# Redesigning a helical minibinder against archaeal IF-5A

Target, archaeal translation initiation factor IF-5A: MAEQIEAKHVKKGNYIMVEGNPSIANSNDISRPGKHGHAKCRITATGLIDNKKRVLIAPGELKIDTINIDKRSGQIVSIGDKIIQLMDIATYEMVDTIKAEDFKGDLSEGTNVEYWVMNDKKVIKANAKEK

Starting binder, 81 residues: SEELEELRRELRQLYRQYLKRINDLFRQLRAVLASGDESPEAREKIRQLHANIAQAIYNLQQAVREGRAEEAALAAELAAQ

Backbone model:
Amino acid sequence: MAEQIEAKHVKKGNYIMVEGNPSIANSNDISRPGKHGHAKCRITATGLIDNKKRVLIAPGELKIDTINIDKRSGQIVSIGDKIIQLMDIATYEMVDTIKAEDFKGDLSEGTNVEYWVMNDKKVIKANAKEK
Amino acid sequence: SEELEELRRELRQLYRQYLKRINDLFRQLRAVLASGDESPEAREKIRQLHANIAQAIYNLQQAVREGRAEEAALAAELAAQ
Repeated sequence: MAEQIEAKHVKKGNYIMVEGNPSIANSNDISRPGKHGHAKCRITATGLIDNKKRVLIAPGELKIDTINIDKRSGQIVSIGDKIIQLMDIATYEMVDTIKAEDFKGDLSEGTNVEYWVMNDKKVIKANAKEK
Repeated sequence: SEELEELRRELRQLYRQYLKRINDLFRQLRAVLASGDESPEAREKIRQLHANIAQAIYNLQQAVREGRAEEAALAAELAAQ
């Protein structure tokens, strides 16, 4: 279920969908150009998967989808070309994930990672400590 | 209930033992891979380790399934009292 926020209420650190990409907002510059009426928002954001910066220009009342992020831990079981299979440490279920483009850690078999569930995407974001 | 909490604690300890075995197998695998040994004996060891890891994961998942069933049965028994 996608919750929404008006563009004028987006703040740095909010998780939002931008051009179909899960993103984190970096800034929101709000102005009222010359006329009575709706605020104009210039939102900058960074993609959580692809690490790309995007700019969204929107009227302040435009509804923008927000993202619920579930941060989980898993152990790497196998590594394919695009898919990294984990065992979730809390549920012990097998999970197919991809690597975030800004991930710089260790992906060896048996390594613990933090992965994020963002709508239908499951993405490795960081290494985690073995307990 | 105290009984249910104790069962959960015991199950978590059990699952931790299975995880320790899995982690030991991964450590053995990483050591062989890091050695650079490409002999037929090393390749066979790697195959055996992968098979053992798969089995150990399966054993853990079976234990978890059985533990969750035990948990549900105890919860139902307590609710009937």

The site on the target combines strand residues, including Q75, V77, M87, Y92 and G110, with the loop residues T91 and E109. From the binder's first helix, Y15 and L19 lie against Y92, N23 hydrogen-bonds to Q75, and F26, L29 and R30 gather near E109. From the second, H50 reaches E109, while I57, L60, Q61, V64 and R68 span the surface from V77 to Y92.

All structures and binding outcomes here come from computation, and none has been measured. Each candidate is built on the current lead, the best design so far, and compared with it.

## 1. L19M

Once L19M is introduced, the predicted interaction with the target strengthens. On the binder's first helix, L19 touches only the target's Y92, whereas M19 keeps that contact and also reaches M87. The longer, unbranched side chain probably fits this hydrophobic patch more fully. This candidate becomes the current lead.

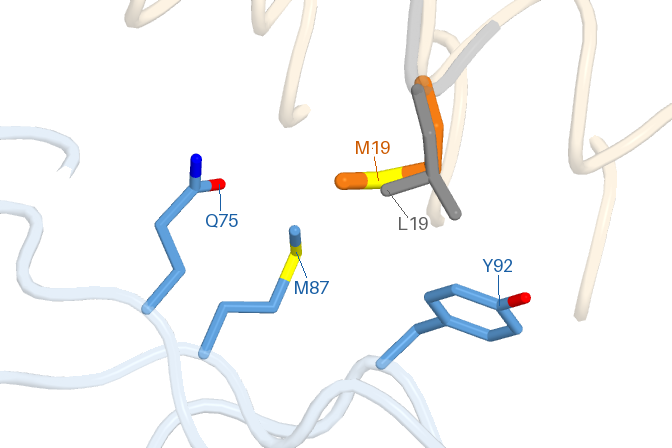
L19M beside the target's Q75, M87 and Y92, with the old side chain gray, the new one orange and target residues blue. These views use one predicted model apiece and draw its polar contacts as dashes; the text goes by what most predictions agree on, which may be fewer bonds.

## 2. F26Q/E38N/H50R

Applied to the current lead, F26Q/E38N/H50R strongly disfavors predicted binding, and the binder can no longer be placed with confidence. The swaps remove the F26 ring from the target's Q75, E109 and G110, and replace H50, a hydrogen-bond partner of E109. E38 sits in a binder loop without lasting target contact. The interface swaps are the likelier causes, but their effects cannot be separated here.

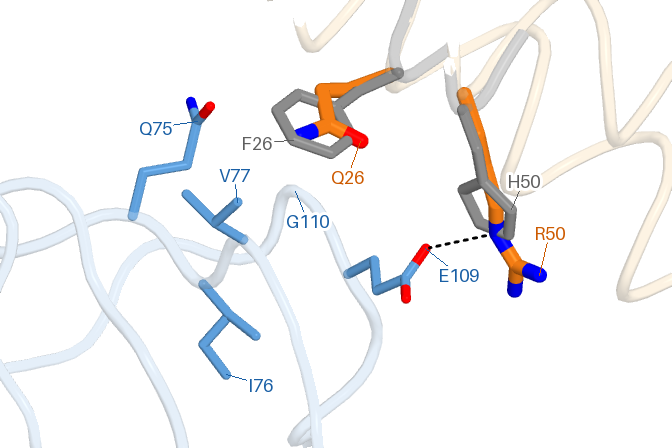
F26Q and H50R with the target's Q75, I76, V77, E109 and G110.

## 3. F26R

F26R seems to diminish predicted affinity sharply, again leaving no reliable model of the complex. Arginine might look suited to the target's acidic E109, but F26 also covers G110, where the absence of a side chain lets a flat ring approach the backbone. A flexible, charged residue presumably cannot replace that packing. The lead keeps F26.

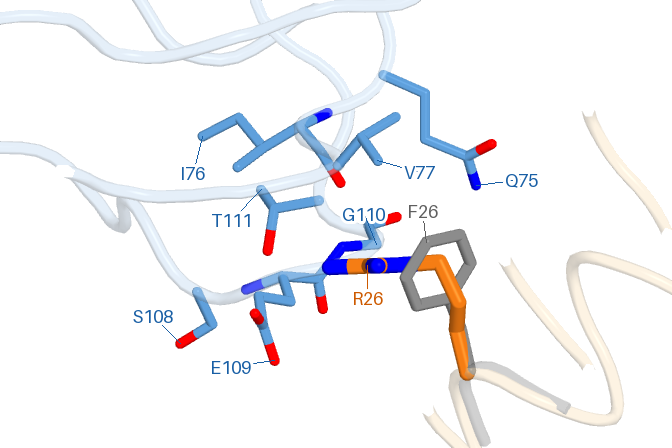
F26R laid onto the earlier design's pose, near the target's Q75, V77, E109 and G110.

## 4. L33K

Were the binder to take on L33K, the predicted result would be an improvement in binding. L33, farther along the first helix, has no consistent contact with the target, while K33 forms a salt bridge with E109. Lysine has the reach and charge to engage this carboxylate from the edge of the interface, which plausibly explains the gain. K33 joins M19 in the current lead.

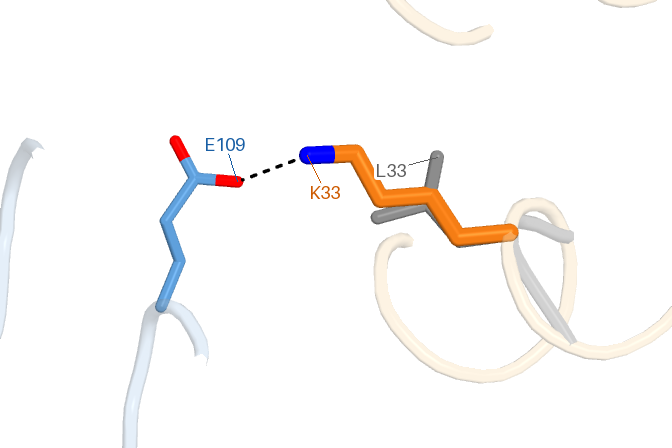
L33K and the target's E109.

## 5. N23R/L29A/Q61M

Once N23R/L29A/Q61M is introduced, the modelled interaction weakens greatly, and no binding arrangement is convincing. In the lead, N23 hydrogen-bonds to the target's Q75, L29 rests against E109, and Q61 hydrogen-bonds to the Y92 backbone. Arginine is much longer than asparagine, alanine offers little packing surface, and methionine lacks glutamine's amide. Any of these could contribute, and none is kept.

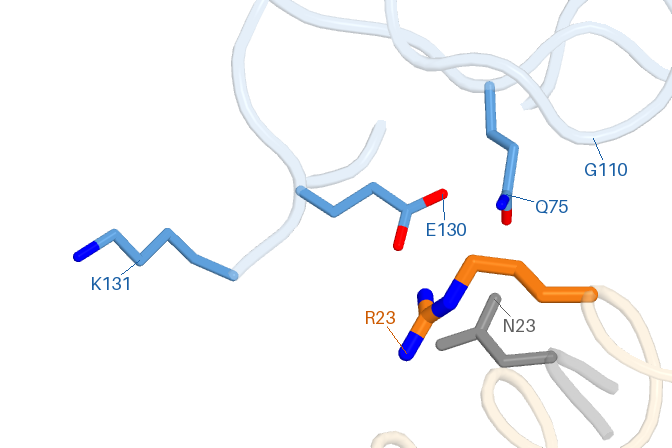
N23R with the target's Q75, G110, E130 and K131.

## 6. M19Y

Applied to the current lead, M19Y disfavors binding in the model. Y19 retains methionine's contacts with the target's M87 and Y92 and adds I89, so the contacts alone do not explain the loss. A rigid ring with a polar tip may fit this space less comfortably than a flexible chain. M19 stays.

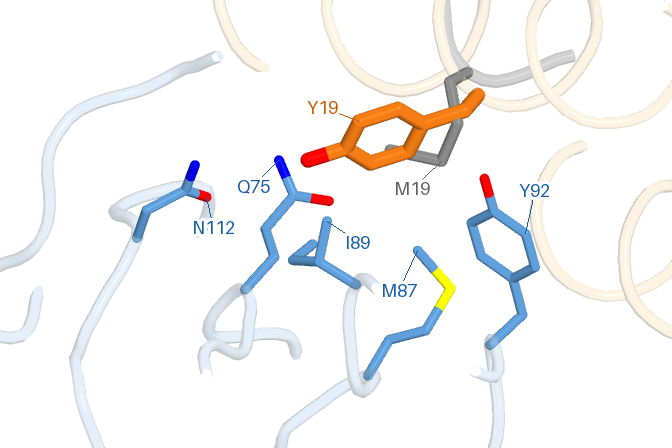
M19Y among the target's Q75, M87, I89, Y92 and N112.

## 7. F26Y/R30E/H50F

F26Y/R30E/H50F is predicted to diminish affinity severely. Y26 covers the target's Q75, E109 and G110 just as phenylalanine does, but the binder's hold on E109 otherwise loosens. E30 loses arginine's hydrogen bond to its backbone, F50 only grazes it where histidine made a hydrogen bond, and L29 loses contact. The lost bonds and an acid placed near an acid are plausible causes, though no swap is isolated. The lead is unchanged.

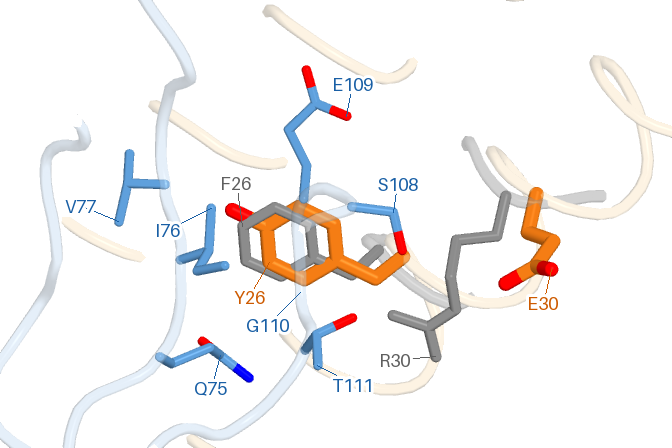
F26Y and R30E near the target's Q75, V77, S108, E109 and G110.

## 8. F26W/L29R/L60F

Were the binder to take on F26W/L29R/L60F, the expected result would be a loss of binding. Several contacts look attractive: W26 keeps the old ring's partners, reaches the target's V77 and hydrogen-bonds to Q75, while R29 turns a packing contact with E109 into a salt bridge. F60 meets M87 and Y92 as leucine does, and the binder's Q61 newly touches M94.

However, K33 and H50 both lose their bonds to E109. R29 may be displacing existing partners, or the larger rings may strain the fit. The candidate is set aside.

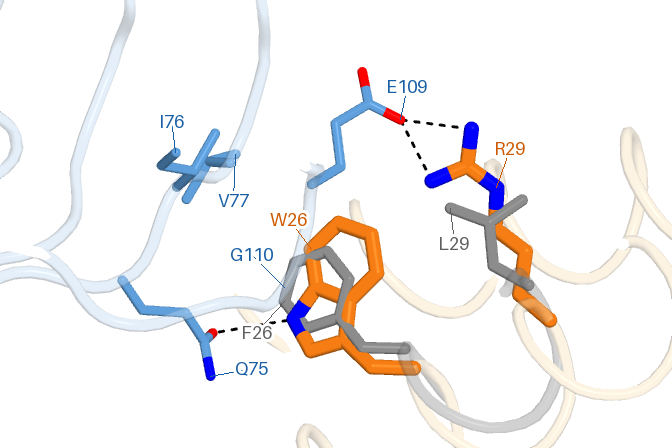
F26W and L29R with the target's Q75, I76, V77, E109 and G110.

## 9. F26L/L29F/K33A

Once F26L/L29F/K33A is introduced, the predicted interaction weakens drastically, and the binder's placement becomes uncertain. All these positions contact the target's E109 in the lead. The swaps take away the flat ring at 26, add bulk at 29 and remove the charge needed for the salt bridge at 33. Neighboring hydrophobic residues appear not to be freely interchangeable, although the blame cannot be divided. The lead stands.

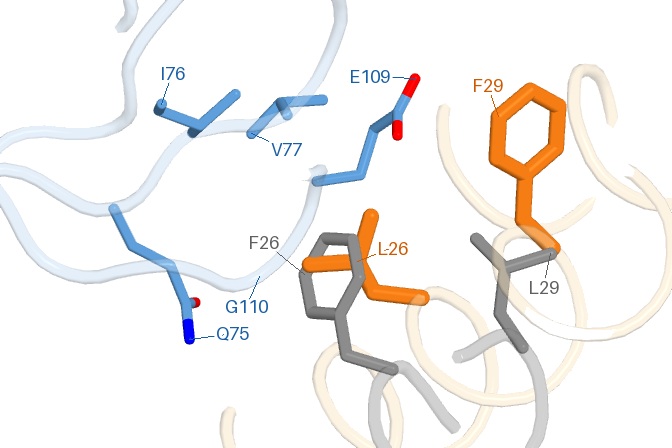
F26L and L29F beside the target's Q75, I76, V77, E109 and G110.

## 10. E3Q

Applied to the current lead, E3Q is essentially binding-neutral in the model. Position 3 lies at the start of the binder's first helix, and neither side chain makes a lasting contact with the target. Removing a charge this far from the site apparently matters little, and E3 is retained.

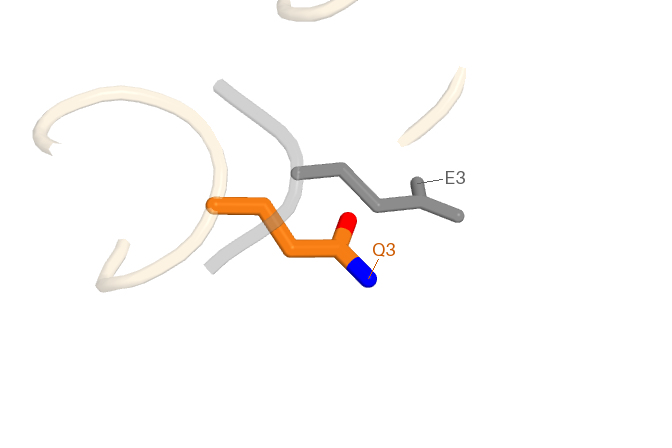
E3Q, with no target residue close enough to be drawn.

## 11. N23Q/I57T/R68Q

N23Q/I57T/R68Q seems to cut predicted affinity steeply. Q23 keeps the amide but is longer, and merely brushes the target's Q75 instead of hydrogen-bonding to it. On the second helix, the smaller, more polar T57 gives up isoleucine's contact with V77 and only skims M87 and M94. Q68 loses the hydrogen bond to the T91 backbone. With contacts failing across the site, no single swap can be blamed, and none carries forward.

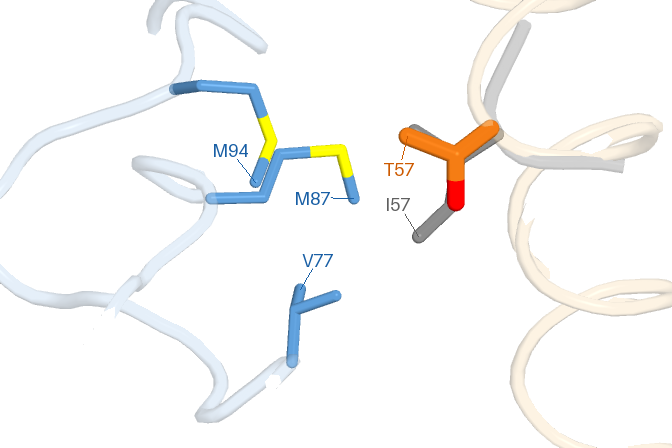
I57T with the target's V77, M87 and M94.

## 12. Y15L

Were the binder to take on Y15L, the expected result would be little change in binding. L15 lies against the target's Y92, as Y15 does. This contact on the first helix appears to need neither an aromatic ring nor a hydroxyl. With no clear gain, the lead keeps Y15.

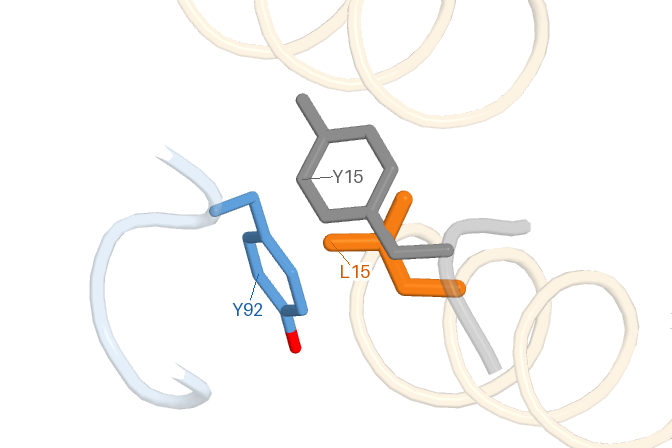
Y15L next to the target's Y92.

## 13. Y15W

Once Y15W is introduced, the modelled interaction persists nearly unaltered. The larger ring still meets only the target's Y92. Since leucine, tyrosine and tryptophan perform alike, position 15 probably offers room for varied hydrophobic shapes without rewarding extra size. Y15 remains.

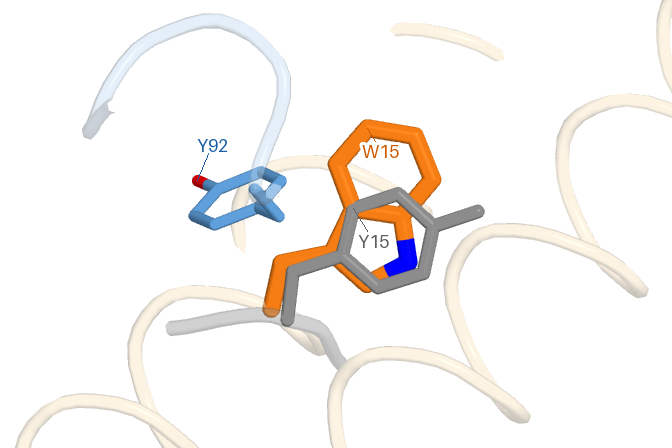
Y15W next to the target's Y92.

## 14. L29I

Applied to the current lead, L29I is predicted to be about neutral for binding. Isoleucine branches closer to the backbone and makes only a glancing contact with the target's E109. The binder's K33 loses its salt bridge, while H50 gains packing against E109. These changes may offset one another, so the salt bridge looks useful without being indispensable. L29 stays.

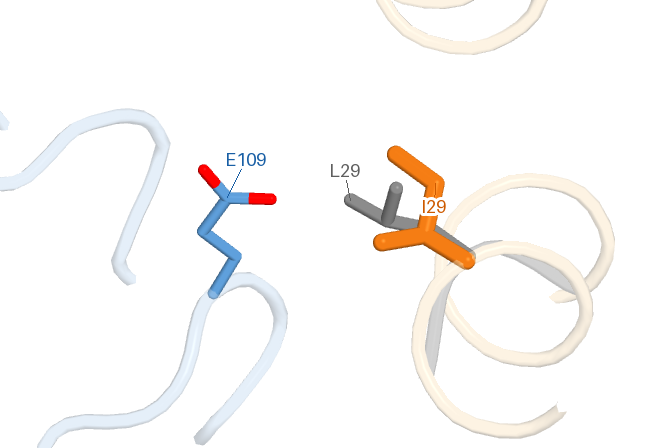
L29I and the target's E109.

## 15. R68Q

R68Q seems to leave predicted affinity intact, even though glutamine loses arginine's hydrogen bond to the target's T91 backbone. That bond lies at the rim of the interface, where water could readily replace it. This suggests that the loss in candidate 11 owes more to N23Q, I57T or the combination than to R68Q itself. The lead retains R68.

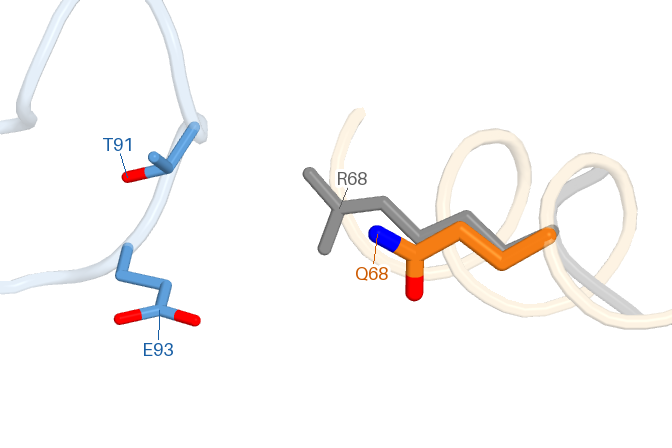
R68Q near the target's T91 and E93.

## 16. D24E/R30Q/E66K

Were the binder to take on D24E/R30Q/E66K, the computed result would be an improvement in binding. Q30 preserves R30's hydrogen bond to the target's E109 backbone, so that bond does not need a positive charge. Positions 24 and 66 make no sustained target contact before or after.

The contacts do not account for the gain. Glutamate generally suits helices better than aspartate, and the altered surface charges might help, but no swap can be credited alone. All three enter the current lead.

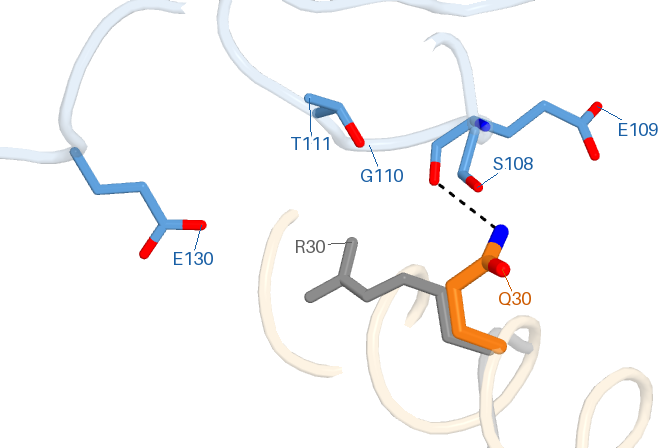
R30Q with the target's S108, E109, G110, T111 and E130.

## 17. N23L

Once N23L is introduced, the predicted interaction weakens and the binder shifts on the target. Leucine cannot make asparagine's hydrogen bond to Q75 and instead settles against V77, E109 and G110, on surface that F26 covers in the lead. The binder's F26 loses Q75 and E109, and M19 moves from Y92 to Q75.

A new hydrogen bond from Y15 to the target's Q75 and a salt bridge from R16 to its E130 do not compensate. N23 appears to help hold the helix in register, and it stays.

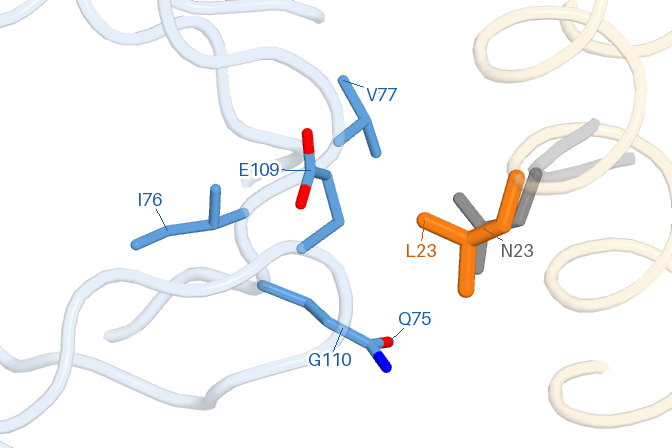
N23L with the old binder laid onto the new pose, near the target's Q75, I76, V77, E109 and G110.

## 18. M19I/N23R/H50L

Applied to the current lead, M19I/N23R/H50L heavily disfavors modelled binding. The shorter I19 keeps the target's Y92 but misses M87. R23 forfeits the hydrogen bond to Q75, making only faint contact with it, E130 and K131. L50 cannot hydrogen-bond to E109 and loses touch with the target, and the binder's L29 also comes away from E109. These losses probably add up, and the lead is unchanged.

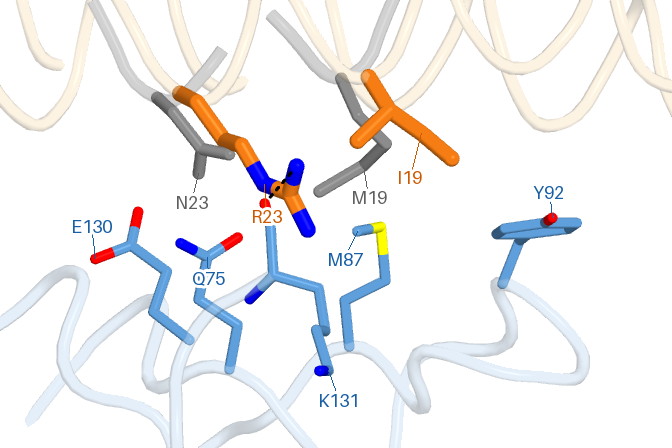
M19I and N23R with the target's Q75, M87, Y92, E130 and K131.

## The resulting design

The best design is candidate 16, which differs from the start by L19M/D24E/R30Q/L33K/E66K. It is predicted to bind far better than the starting binder, and its interface is modelled with confidence.

Final sequence: SEELEELRRELRQLYRQYMKRINELFRQLQAVKASGDESPEAREKIRQLHANIAQAIYNLQQAVRKGRAEEAALAAELAAQ

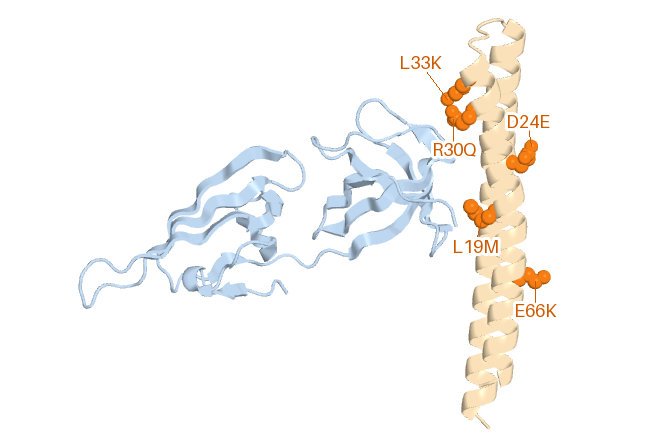
The whole final complex, with the target pale blue, the binder pale orange and the side chains that differ from the start as orange spheres.

## What this target wants from a binder

Over the target's Q75, V77, E109 and G110, the predictions favor phenylalanine at binder position 26. Tyrosine and tryptophan keep similar contacts, though both appear only in combinations that fare worse. Beside it, they favor a short amide, N23, bonded to Q75. Every candidate replacing it loses ground, although only leucine is tested alone.

Around the target's E109, the favored binder has K33 for a salt bridge, H50 for a hydrogen bond, leucine or isoleucine at 29, and a backbone hydrogen-bond partner at 30, where glutamine serves.

Across the target's V77, M87 and Y92, the predictions favor hydrophobic packing, with flexible methionine at binder position 19 preferred to leucine or tyrosine. I57, L60 and V64 complete this surface and Q61 bonds to the Y92 backbone, though their separate contributions are untested. Positions 15 and 68 tolerate the swaps tried there singly.

The predictions argue against arginine at 26 and leucine at 23. Less certainly, since the evidence comes from combined swaps, they discourage an acid at 30, nonpolar residues at 50 and a smaller polar residue at 57. Throughout, new contacts are a poor bargain when they come at the cost of the existing arrangement around the target's Q75 and E109.